The target is a bacterial protein containing a pyridoxamine 5'-phosphate oxidase N-terminal domain.

Target sequence: MNEIYDFLKNAGTFYLATVNGNEPEVRPFGAVAVFEGKLYIVTNNKKEVYKQMKENHTIAISGMSKGKWIRVKGQVEEDTRREARVAMMEENTVSLSKMYTVDDNLMTVFKFVNGSGTVYSFTEEPVTFLF

The binder is an antibody Fv, with this starting sequence: VH: QVQLQQSGPRLVRPSQTLSLTCAISGDSVSVGTGVWSWIRQSPSRGLEWLGRTQYNGGWGDDYAVSVKSRITVNPDTSRNQFTLQLNSVTPEDTALYYCARSFIADEGADWIFLYWGQGTLVTVSS VL: QSALTQPASVSGSPGQSITISCTGTSSDVGYGDYVSWYQQHPDKAPKVLLYEVDDRISGVSSRFSGSKSGNTASLTISGLQAEDQADYHCSSATKNGQIVFGGGTKLTVL

This is the structural model for those sequences.
């Protein structure tokens, strides 16, 4: 799990795929945090990605860093606790603090409850890490 | 606290290249969540986005259709800055030029200009 | 010529409410919810107030609110105050991966 977090943090921008009925949808994301040993992502509760993750918890992520790339797949759940939103804000203050506050009833965080990430390169064998 | 500090000439002659610099403090130009834009403002056209650059496994750029043939936005990681080059300028390019930063936190945030430089008024005339 | 149409000026008295419109097309304002509003005081850079139609930047007064219907977005300022006198600009992402701005609206507080 820490290796997945480190990769995504170093990548900065990553691409998060959701299921919308029978269709895949994908868009850029950029904020991650670790809280209670789990990986968290952030969005707001008015966006389609929020509604899609509430309806179908299965997501995938791809990202690139330093000539390598990661493929993540797993299940996410919204964590409605204030302390989870605080942990996300504290790790990502520069990007999030102008757009959200932890009590705005808009900011939402999701945690990975299971899954894996595999790191690929052109020069080494793929390495898989579990959540 | 991200801060953007602009520098560059205030007078450019027609047909020359306009070059402006935006120095960044409080973050790295190569941070993967950062999106670095140039925007200009004139009385006749108001605010106009010109282009942007972003690091995501490599440098990518995106330019407004109206200037695409003449514009380059270049990062400079060694000086922690990014530059605008606008070739073959005419008096129509006279404007107040701003650099600005967006973030990719979640979908759509990359078009929200959260931090702005102080502006550089550039006059294009003989 | 700006891609989005705003009134050139609006005015109001302290305590009143005013609304500034921003009209585009189905390819920008009507395409998605990527409308932002910027405030610009004289000799200052623009400052974002609202994003995604109606979400306020941290620290922006609840006197500022936004809405959208079809191809028109609106900024409403209630309880007008002298410091609200400024230029206001709307922006919208487009379905072509660009961003466009309105021509700006000068608000005068009388």
């Amino acid at each position: 799990m820490n290796e997945i977090y480190d990769f995504l943090k170093n990548a900065g921008t990553f691409y998060l795929a959701t299921v919308n009925g029978n269709e895949p949808e994908v868009r850029p994301f950029g904020a991650v945090a670790v809280f209670e040993g789990k990986l968290y992502i952030v969005t707001n509760n008015k966006k389609e990605v929020y509604k899609q993750m509430k309806e179908n918890h299965t997501i995938a992520i791809s990202g690139m860093s330093k000539g390598k790339w990661i493929r993540v797949k797993g299940q996410v759940e919204e964590d409605t606790r204030r302390e989870a939103r605080v942990a996300m804000m504290e790790e990502n203050t520069v990007s999030l603090s102008k757009m959200y506050t932890v009590d705005d009833n808009l900011m939402t965080v999701f945690k990975f409850v299971n899954g894996s990430g595999t790191v690929y390169s052109f020069t080494e064998e793929p390495v898989t890490f579990l959540f | 606290q991200v801060q953007l500090q602009q520098s560059g000439p205030r007078l450019v002659r027609p047909s020359q290249t306009l070059s402006l610099t935006c120095a960044i403090s409080g973050d790295s130009v190569s941070v993967g969540t950062g999106v670095w834009s140039w925007i200009r403002q004139s009385p006749s056209r108001g605010l106009e986005w010109l282009g942007r650059t972003q690091y995501n496994g490599g440098w990518g750029d995106d330019y407004a259709v109206s200037v695409k043939s003449r514009i380059t936005v270049n990062p400079d990681t060694s000086r922690n800055q990014f530059t605008l080059q606008l070739n073959s300028v005419t008096p129509e390019d006279t404007a107040l030029y701003y650099c600005a930063r967006s973030f990719i936190a979640d979908e759509g945030a990359d078009w929200i200009f959260l931090y702005w430089g102080q502006g550089t008024l550039v006059t294009v005339s003989s | 010529q700006s891609a989005l149409t705003q009134p050139a000026s609006v005015s109001g008295s302290p305590g009143q409410s005013i609304t500034i419109s921003c009209t585009g097309t189905s390819s920008d304002v009507g395409y998605g919810d990527y409308v932002s509003w910027y405030q610009q005081h004289p000799d200052k850079a623009p400052k974002v107030l609202l994003y995604e139609v109606d979400d306020r930047i941290s620290g922006v007064s609840s006197r500022f609110s936004g809405s959208k219907s079809g191809n028109t977005a609106s900024l409403t300022i209630s309880g007008l105050q002298a410091e609200d006198q400024a230029d206001y600009h709307c922006s919208s992402a487009t379905k072509n991966g660009q961003i466009v701005f309105g021509g700006g609206t000068k608000l005068t507080v009388l």

Numbering runs sequentially along each chain. The site on the target includes a strand and loop from R27 to A31 with T13 and Y15 nearby, a basic loop carrying K46 and K47, and a helix from V94 to M99. All structures and binding outcomes here come from computational prediction, with nothing measured at the bench.

## Round 1: heavy-chain 105

The mutation is A to I at heavy-chain position 105, and the predicted verdict is stabilizing for binding. Alanine makes only backbone hydrogen bonds, with target G30 and A31. Isoleucine keeps the G30 bond and reaches S95, L96 and M99 on the target helix. This added nonpolar contact likely outweighs the hydrogen bonds lost here and elsewhere. The variant becomes the running best.

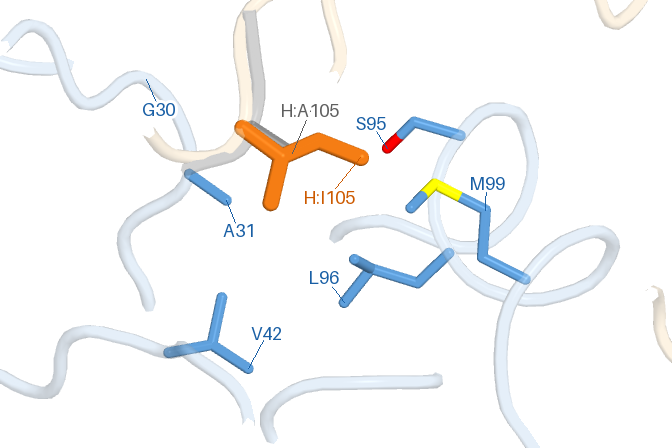
Heavy-chain A to I at position 105 near target G30, S95, L96 and M99, with the old side chain gray, the new one orange and target residues blue. These views use one predicted model apiece and draw its polar contacts as dashes; the text counts only contacts that most of the models share.

## Round 2: light-chain 51

With Y to I at light-chain position 51, the binder is predicted to underperform the running best. This framework tyrosine lies against target M99 and hydrogen-bonds to its backbone. Isoleucine keeps the contact but cannot supply the bond, and light-chain S58 loosens from target K98. Either loss may contribute, and tyrosine stays.

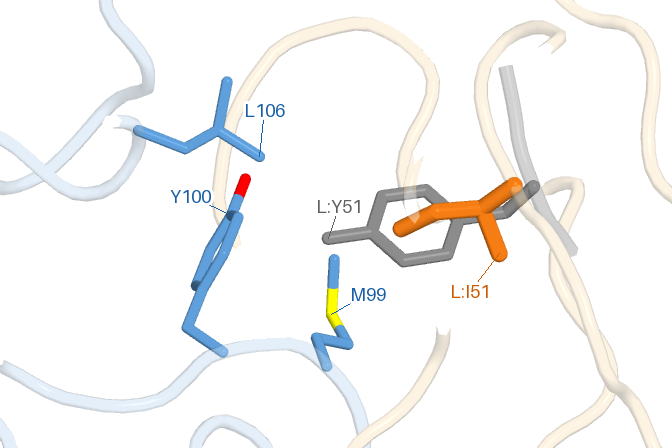
Light-chain Y to I at position 51, with target M99, Y100 and L106.

## Round 3: heavy-chain 107

Changing E to Q at heavy-chain position 107 is expected to compromise binding. Both residues, in CDR-H3, rest against target R27 and pair backbones with P28, but glutamine loses a backbone hydrogen bond to target K47. A negative charge plausibly suits these basic neighbours better, and glutamate stays.

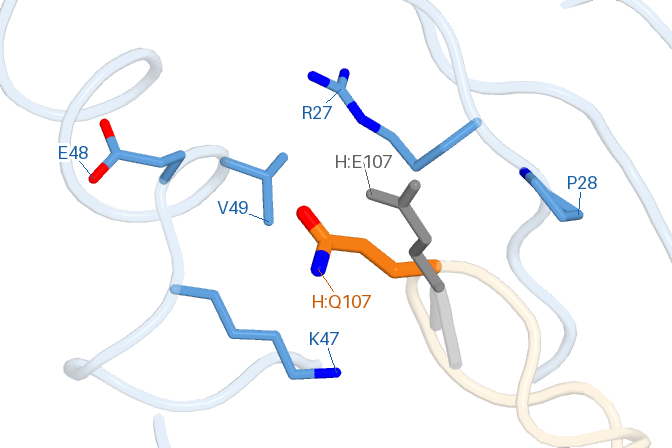
Heavy-chain E to Q at position 107, with target R27, P28 and K47.

## Round 4: heavy-chain 103, light-chain 58

In the modelled complex, F to L at heavy-chain position 103 with S to G at light-chain position 58 is strongly affinity-reducing. Phenylalanine covers target V94 and S95, whereas leucine reaches only S95, and heavy-chain V2 and Y115 also stop packing against V94. Glycine trades serine's contacts with target S97 and K98 for a backbone bond with M99. Both mutations disturb the hold on the helix, so the cost cannot be assigned to either. Neither is kept.

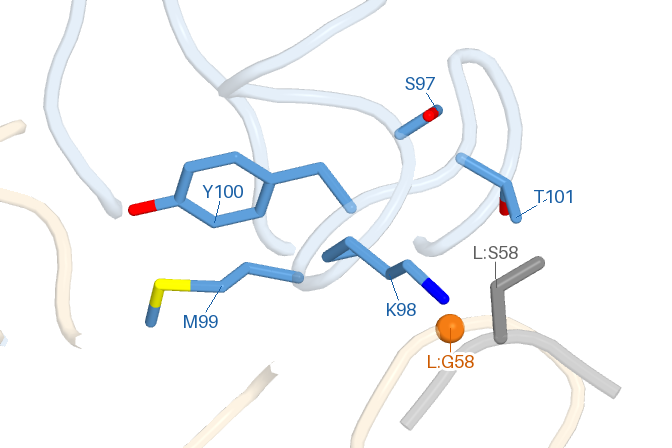
Light-chain S to G at position 58, with target S97 through T101.

## Round 5: heavy-chain 103 and 109

Against the running best, heavy-chain F to K at position 103 with A to V at position 109 loses heavily on predicted affinity. Valine meets target M99, which alanine only grazes. Lysine, however, gives up target V94, as do heavy-chain V2 and Y115. The resemblance to round 4 suggests that the aromatic ring organizes packing around V94, though neither round isolates it. Both mutations are dropped.

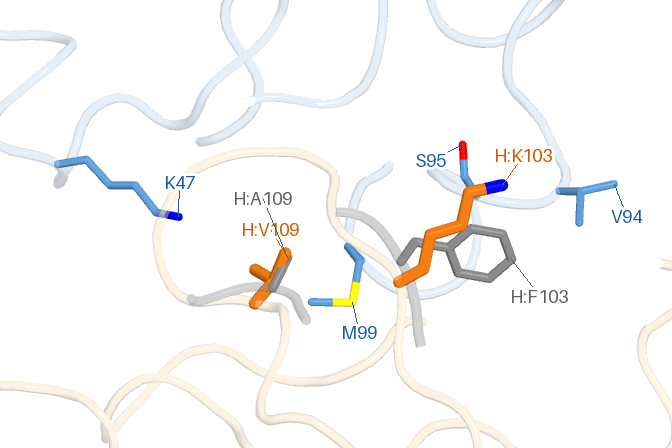
Heavy-chain F to K at position 103 and A to V at position 109, with target V94, S95 and M99.

## Round 6: heavy-chain 32 and 33

The heavy-chain mutations are G to K at position 32 and T to R at position 33, and the computed verdict is neutral for binding. In CDR-H1, glycine grazes target G12, while lysine finds no lasting partner. Arginine leaves threonine's contacts with target G12 and G30 and approaches the like-charged K9. New hydrogen bonds from heavy-chain I104 and light-chain S58 may compensate. The running best is unchanged.

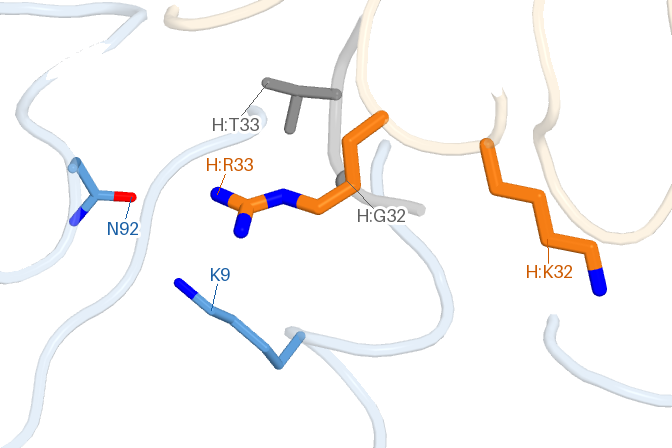
Heavy-chain G to K at position 32 and T to R at position 33, with target K9 and N92 and the old binder overlaid on the new pose.

## Round 7: heavy-chain 56

With N to I at heavy-chain position 56, the binder is predicted to match the running best. This CDR-H2 residue still touches target T13 and Y15 but loses its hydrogen bond to Y15, which therefore seems dispensable. Asparagine stays.

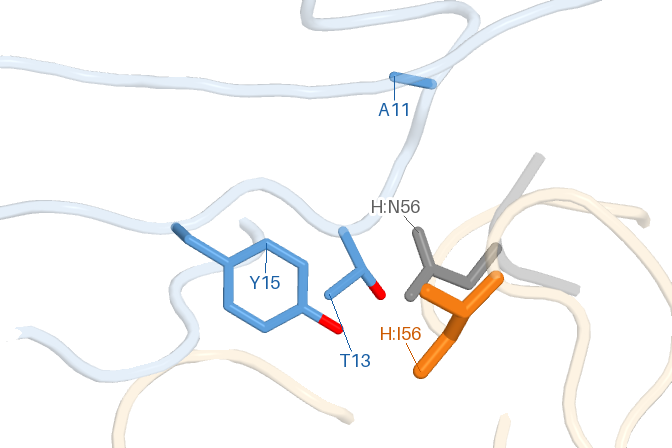
Heavy-chain N to I at position 56, with target A11, T13 and Y15.

## Round 8: light-chain 51

Changing Y to W at light-chain position 51 is expected to weaken binding. The larger ring touches target Y100 as well as M99, but the bond to the M99 backbone disappears, as does the salt bridge between heavy-chain D106 and target K47. As with isoleucine, nonpolar contact apparently cannot replace the hydroxyl. Tyrosine stays.

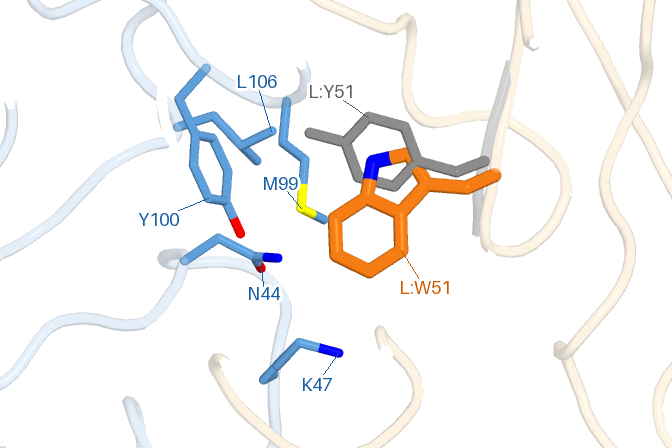
Light-chain Y to W at position 51, with target K47, M99 and Y100.

## Round 9: heavy-chain 107

In the modelled complex, E to K at heavy-chain position 107 sharply reduces affinity. Like glutamine, lysine retains target R27 and P28 and loses the bond to K47, so contacts alone do not explain the larger penalty. Charge probably does: a neutral residue removes attraction to this basic patch, and a positive one adds repulsion. Glutamate stays.

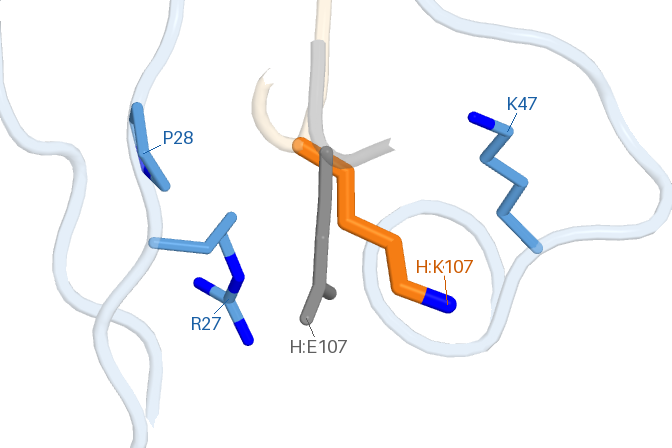
Heavy-chain E to K at position 107, with target R27, P28 and K47.

## Round 10: heavy-chain 33

Against the running best, T to N at heavy-chain position 33 wins on predicted affinity. Asparagine preserves threonine's contacts with target G12 and G30 and adds a hydrogen bond to the G30 backbone. Glycine leaves its backbone accessible, which likely suits a small amide. Light-chain S58 also gains bonds to the backbone of target K98 and Y100. The mutation is carried forward.

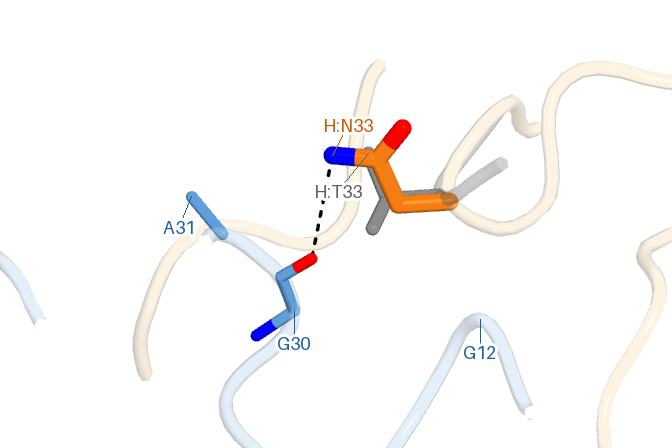
Heavy-chain T to N at position 33, with target G12, G30 and A31.

## Round 11: light-chain 55 and 57

The light-chain mutations are D to N at position 55 and I to A at position 57, and the predicted verdict is stabilizing for binding. In CDR-L2, asparagine swaps a salt bridge with target K46 for a hydrogen bond and stays against L106. Alanine largely withdraws from target K98, where isoleucine rested. These contacts do not explain the gain, and neither mutation is tested alone. Both join the running best.

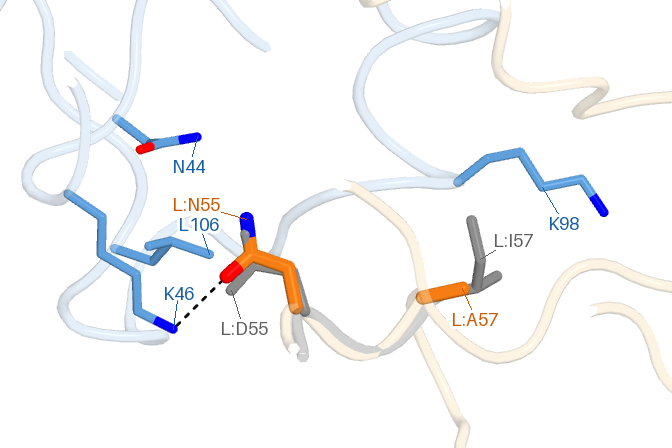
Light-chain D to N at position 55 and I to A at position 57, with target K46, K98 and L106.

## Round 12: light-chain 57 and 58

With light-chain A to W at position 57 and S to Q at position 58, the binder is predicted to fall behind the running best. Tryptophan restores contact with target K98, but glutamine loses serine's hydrogen bonds to the backbone of target S97, K98 and Y100. Extra bulk at either position may keep the loop from settling against the helix end. Neither is kept.

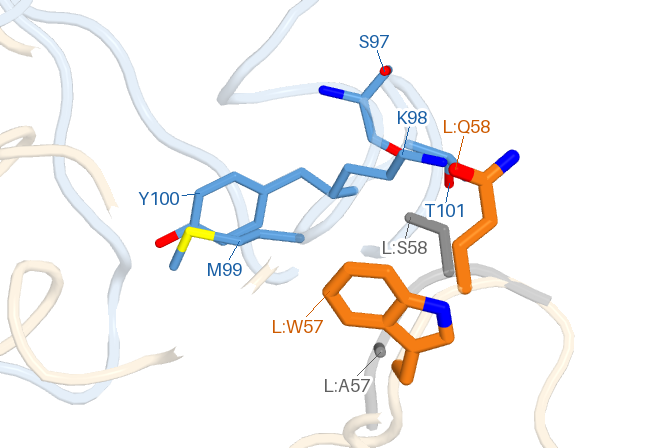
Light-chain A to W at position 57 and S to Q at position 58, with target S97 through T101.

## Round 13: heavy-chain 115, light-chain 51

Combining Y to L at heavy-chain position 115 with Y to H at light-chain position 51 is expected to compromise binding severely. Leucine keeps target K98 but loses tyrosine's packing against V94 and its bond to that backbone. Histidine preserves the bond to target M99 and adds contact with Y100. This makes position 115 the likelier cause, although the pair is not separated. Both tyrosines stay.

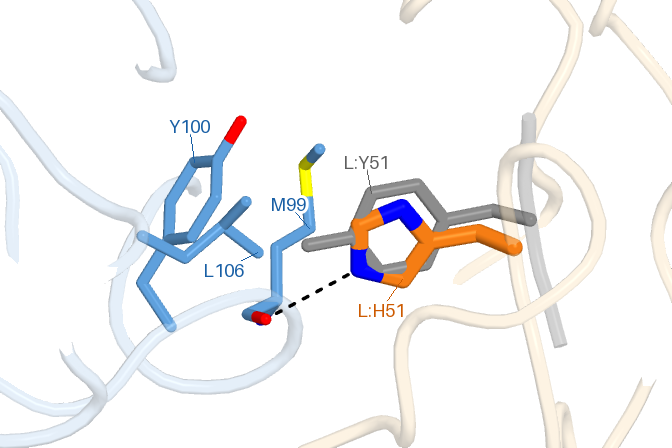
Light-chain Y to H at position 51, with target M99, Y100 and L106.

## Round 14: heavy-chain 60

In the modelled complex, G to F at heavy-chain position 60 is affinity-neutral. Neither residue makes lasting target contact from this part of CDR-H2. Heavy-chain N56 loses its bond to target Y15, again without evident cost. Glycine stays.

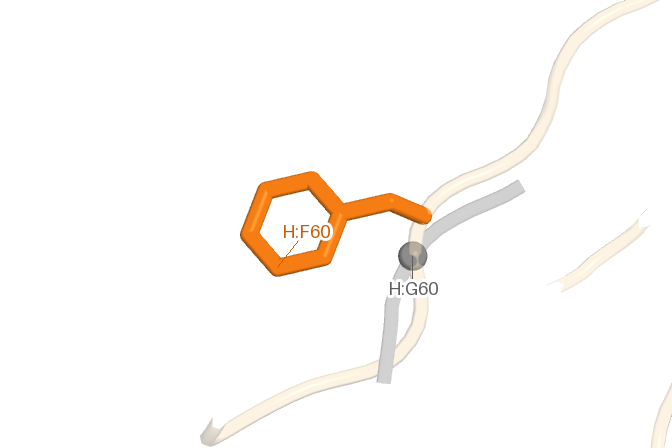
Heavy-chain G to F at position 60, with no target residue near enough to draw.

## Round 15: heavy-chain 114

Against the running best, L to D at heavy-chain position 114 loses on predicted affinity. Leucine, in CDR-H3, lies across target S95, K98 and M99. Aspartate touches only K98, without forming a salt bridge, and several heavy-chain contacts with target V94 lapse. A short charged side chain seems poorly suited to this helix face, and leucine stays.

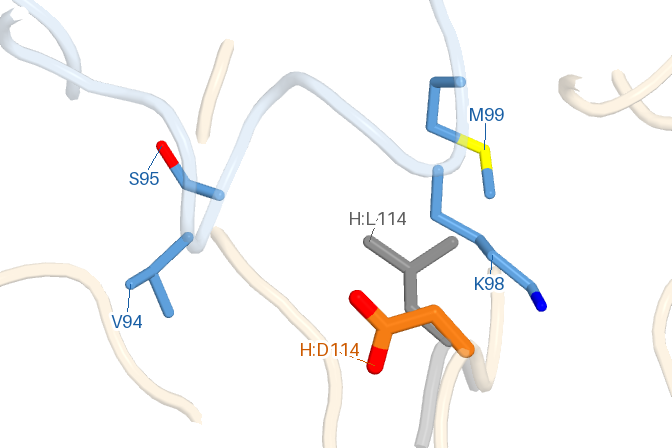
Heavy-chain L to D at position 114, with target V94, S95, K98 and M99.

## Overall best

The best design comes from round 11 and is predicted to bind far better than the start, with a confidently modelled interface. It carries heavy-chain T to N at position 33 and A to I at position 105, plus light-chain D to N at position 55 and I to A at position 57.

Final sequence: VH: QVQLQQSGPRLVRPSQTLSLTCAISGDSVSVGNGVWSWIRQSPSRGLEWLGRTQYNGGWGDDYAVSVKSRITVNPDTSRNQFTLQLNSVTPEDTALYYCARSFIIDEGADWIFLYWGQGTLVTVSS VL: QSALTQPASVSGSPGQSITISCTGTSSDVGYGDYVSWYQQHPDKAPKVLLYEVDNRASGVSSRFSGSKSGNTASLTISGLQAEDQADYHCSSATKNGQIVFGGGTKLTVL

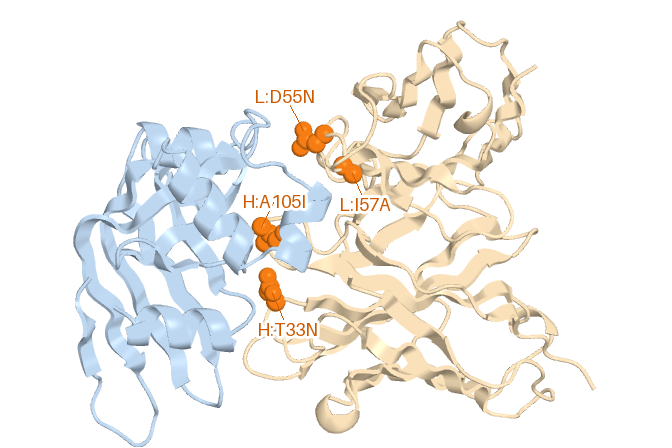
The final complex, with the target pale blue, the binder pale orange and side chains that differ from the start as orange spheres.

## What the target wants

The predictions favor nonpolar coverage of the target helix from V94 to M99, using isoleucine at heavy-chain 105 and leucine at 114. Paired mutations suggest keeping the aromatic heavy-chain F103 and Y115 too. Accessible target backbone appears to suit well-placed hydrogen-bond donors: light-chain Y51, probably light-chain S58, and heavy-chain N33, although its bond to target G30 is absent from the final model.

Near target R27 and K47, the predictions favor an acidic residue at heavy-chain 107. Heavy-chain D106 and light-chain E52 and D54 form salt bridges with the target's lysine loop but remain untested. Light-chain 55 need not be acidic, at least alongside alanine at 57, and heavy-chain 56 and 60 tolerate the nonpolar replacements tried.

The predictions argue against a positive charge at heavy-chain 107, aspartate at heavy-chain 114, purely nonpolar contact at light-chain 51, combined bulk at light-chain 57 and 58, and mutations that uncover target V94.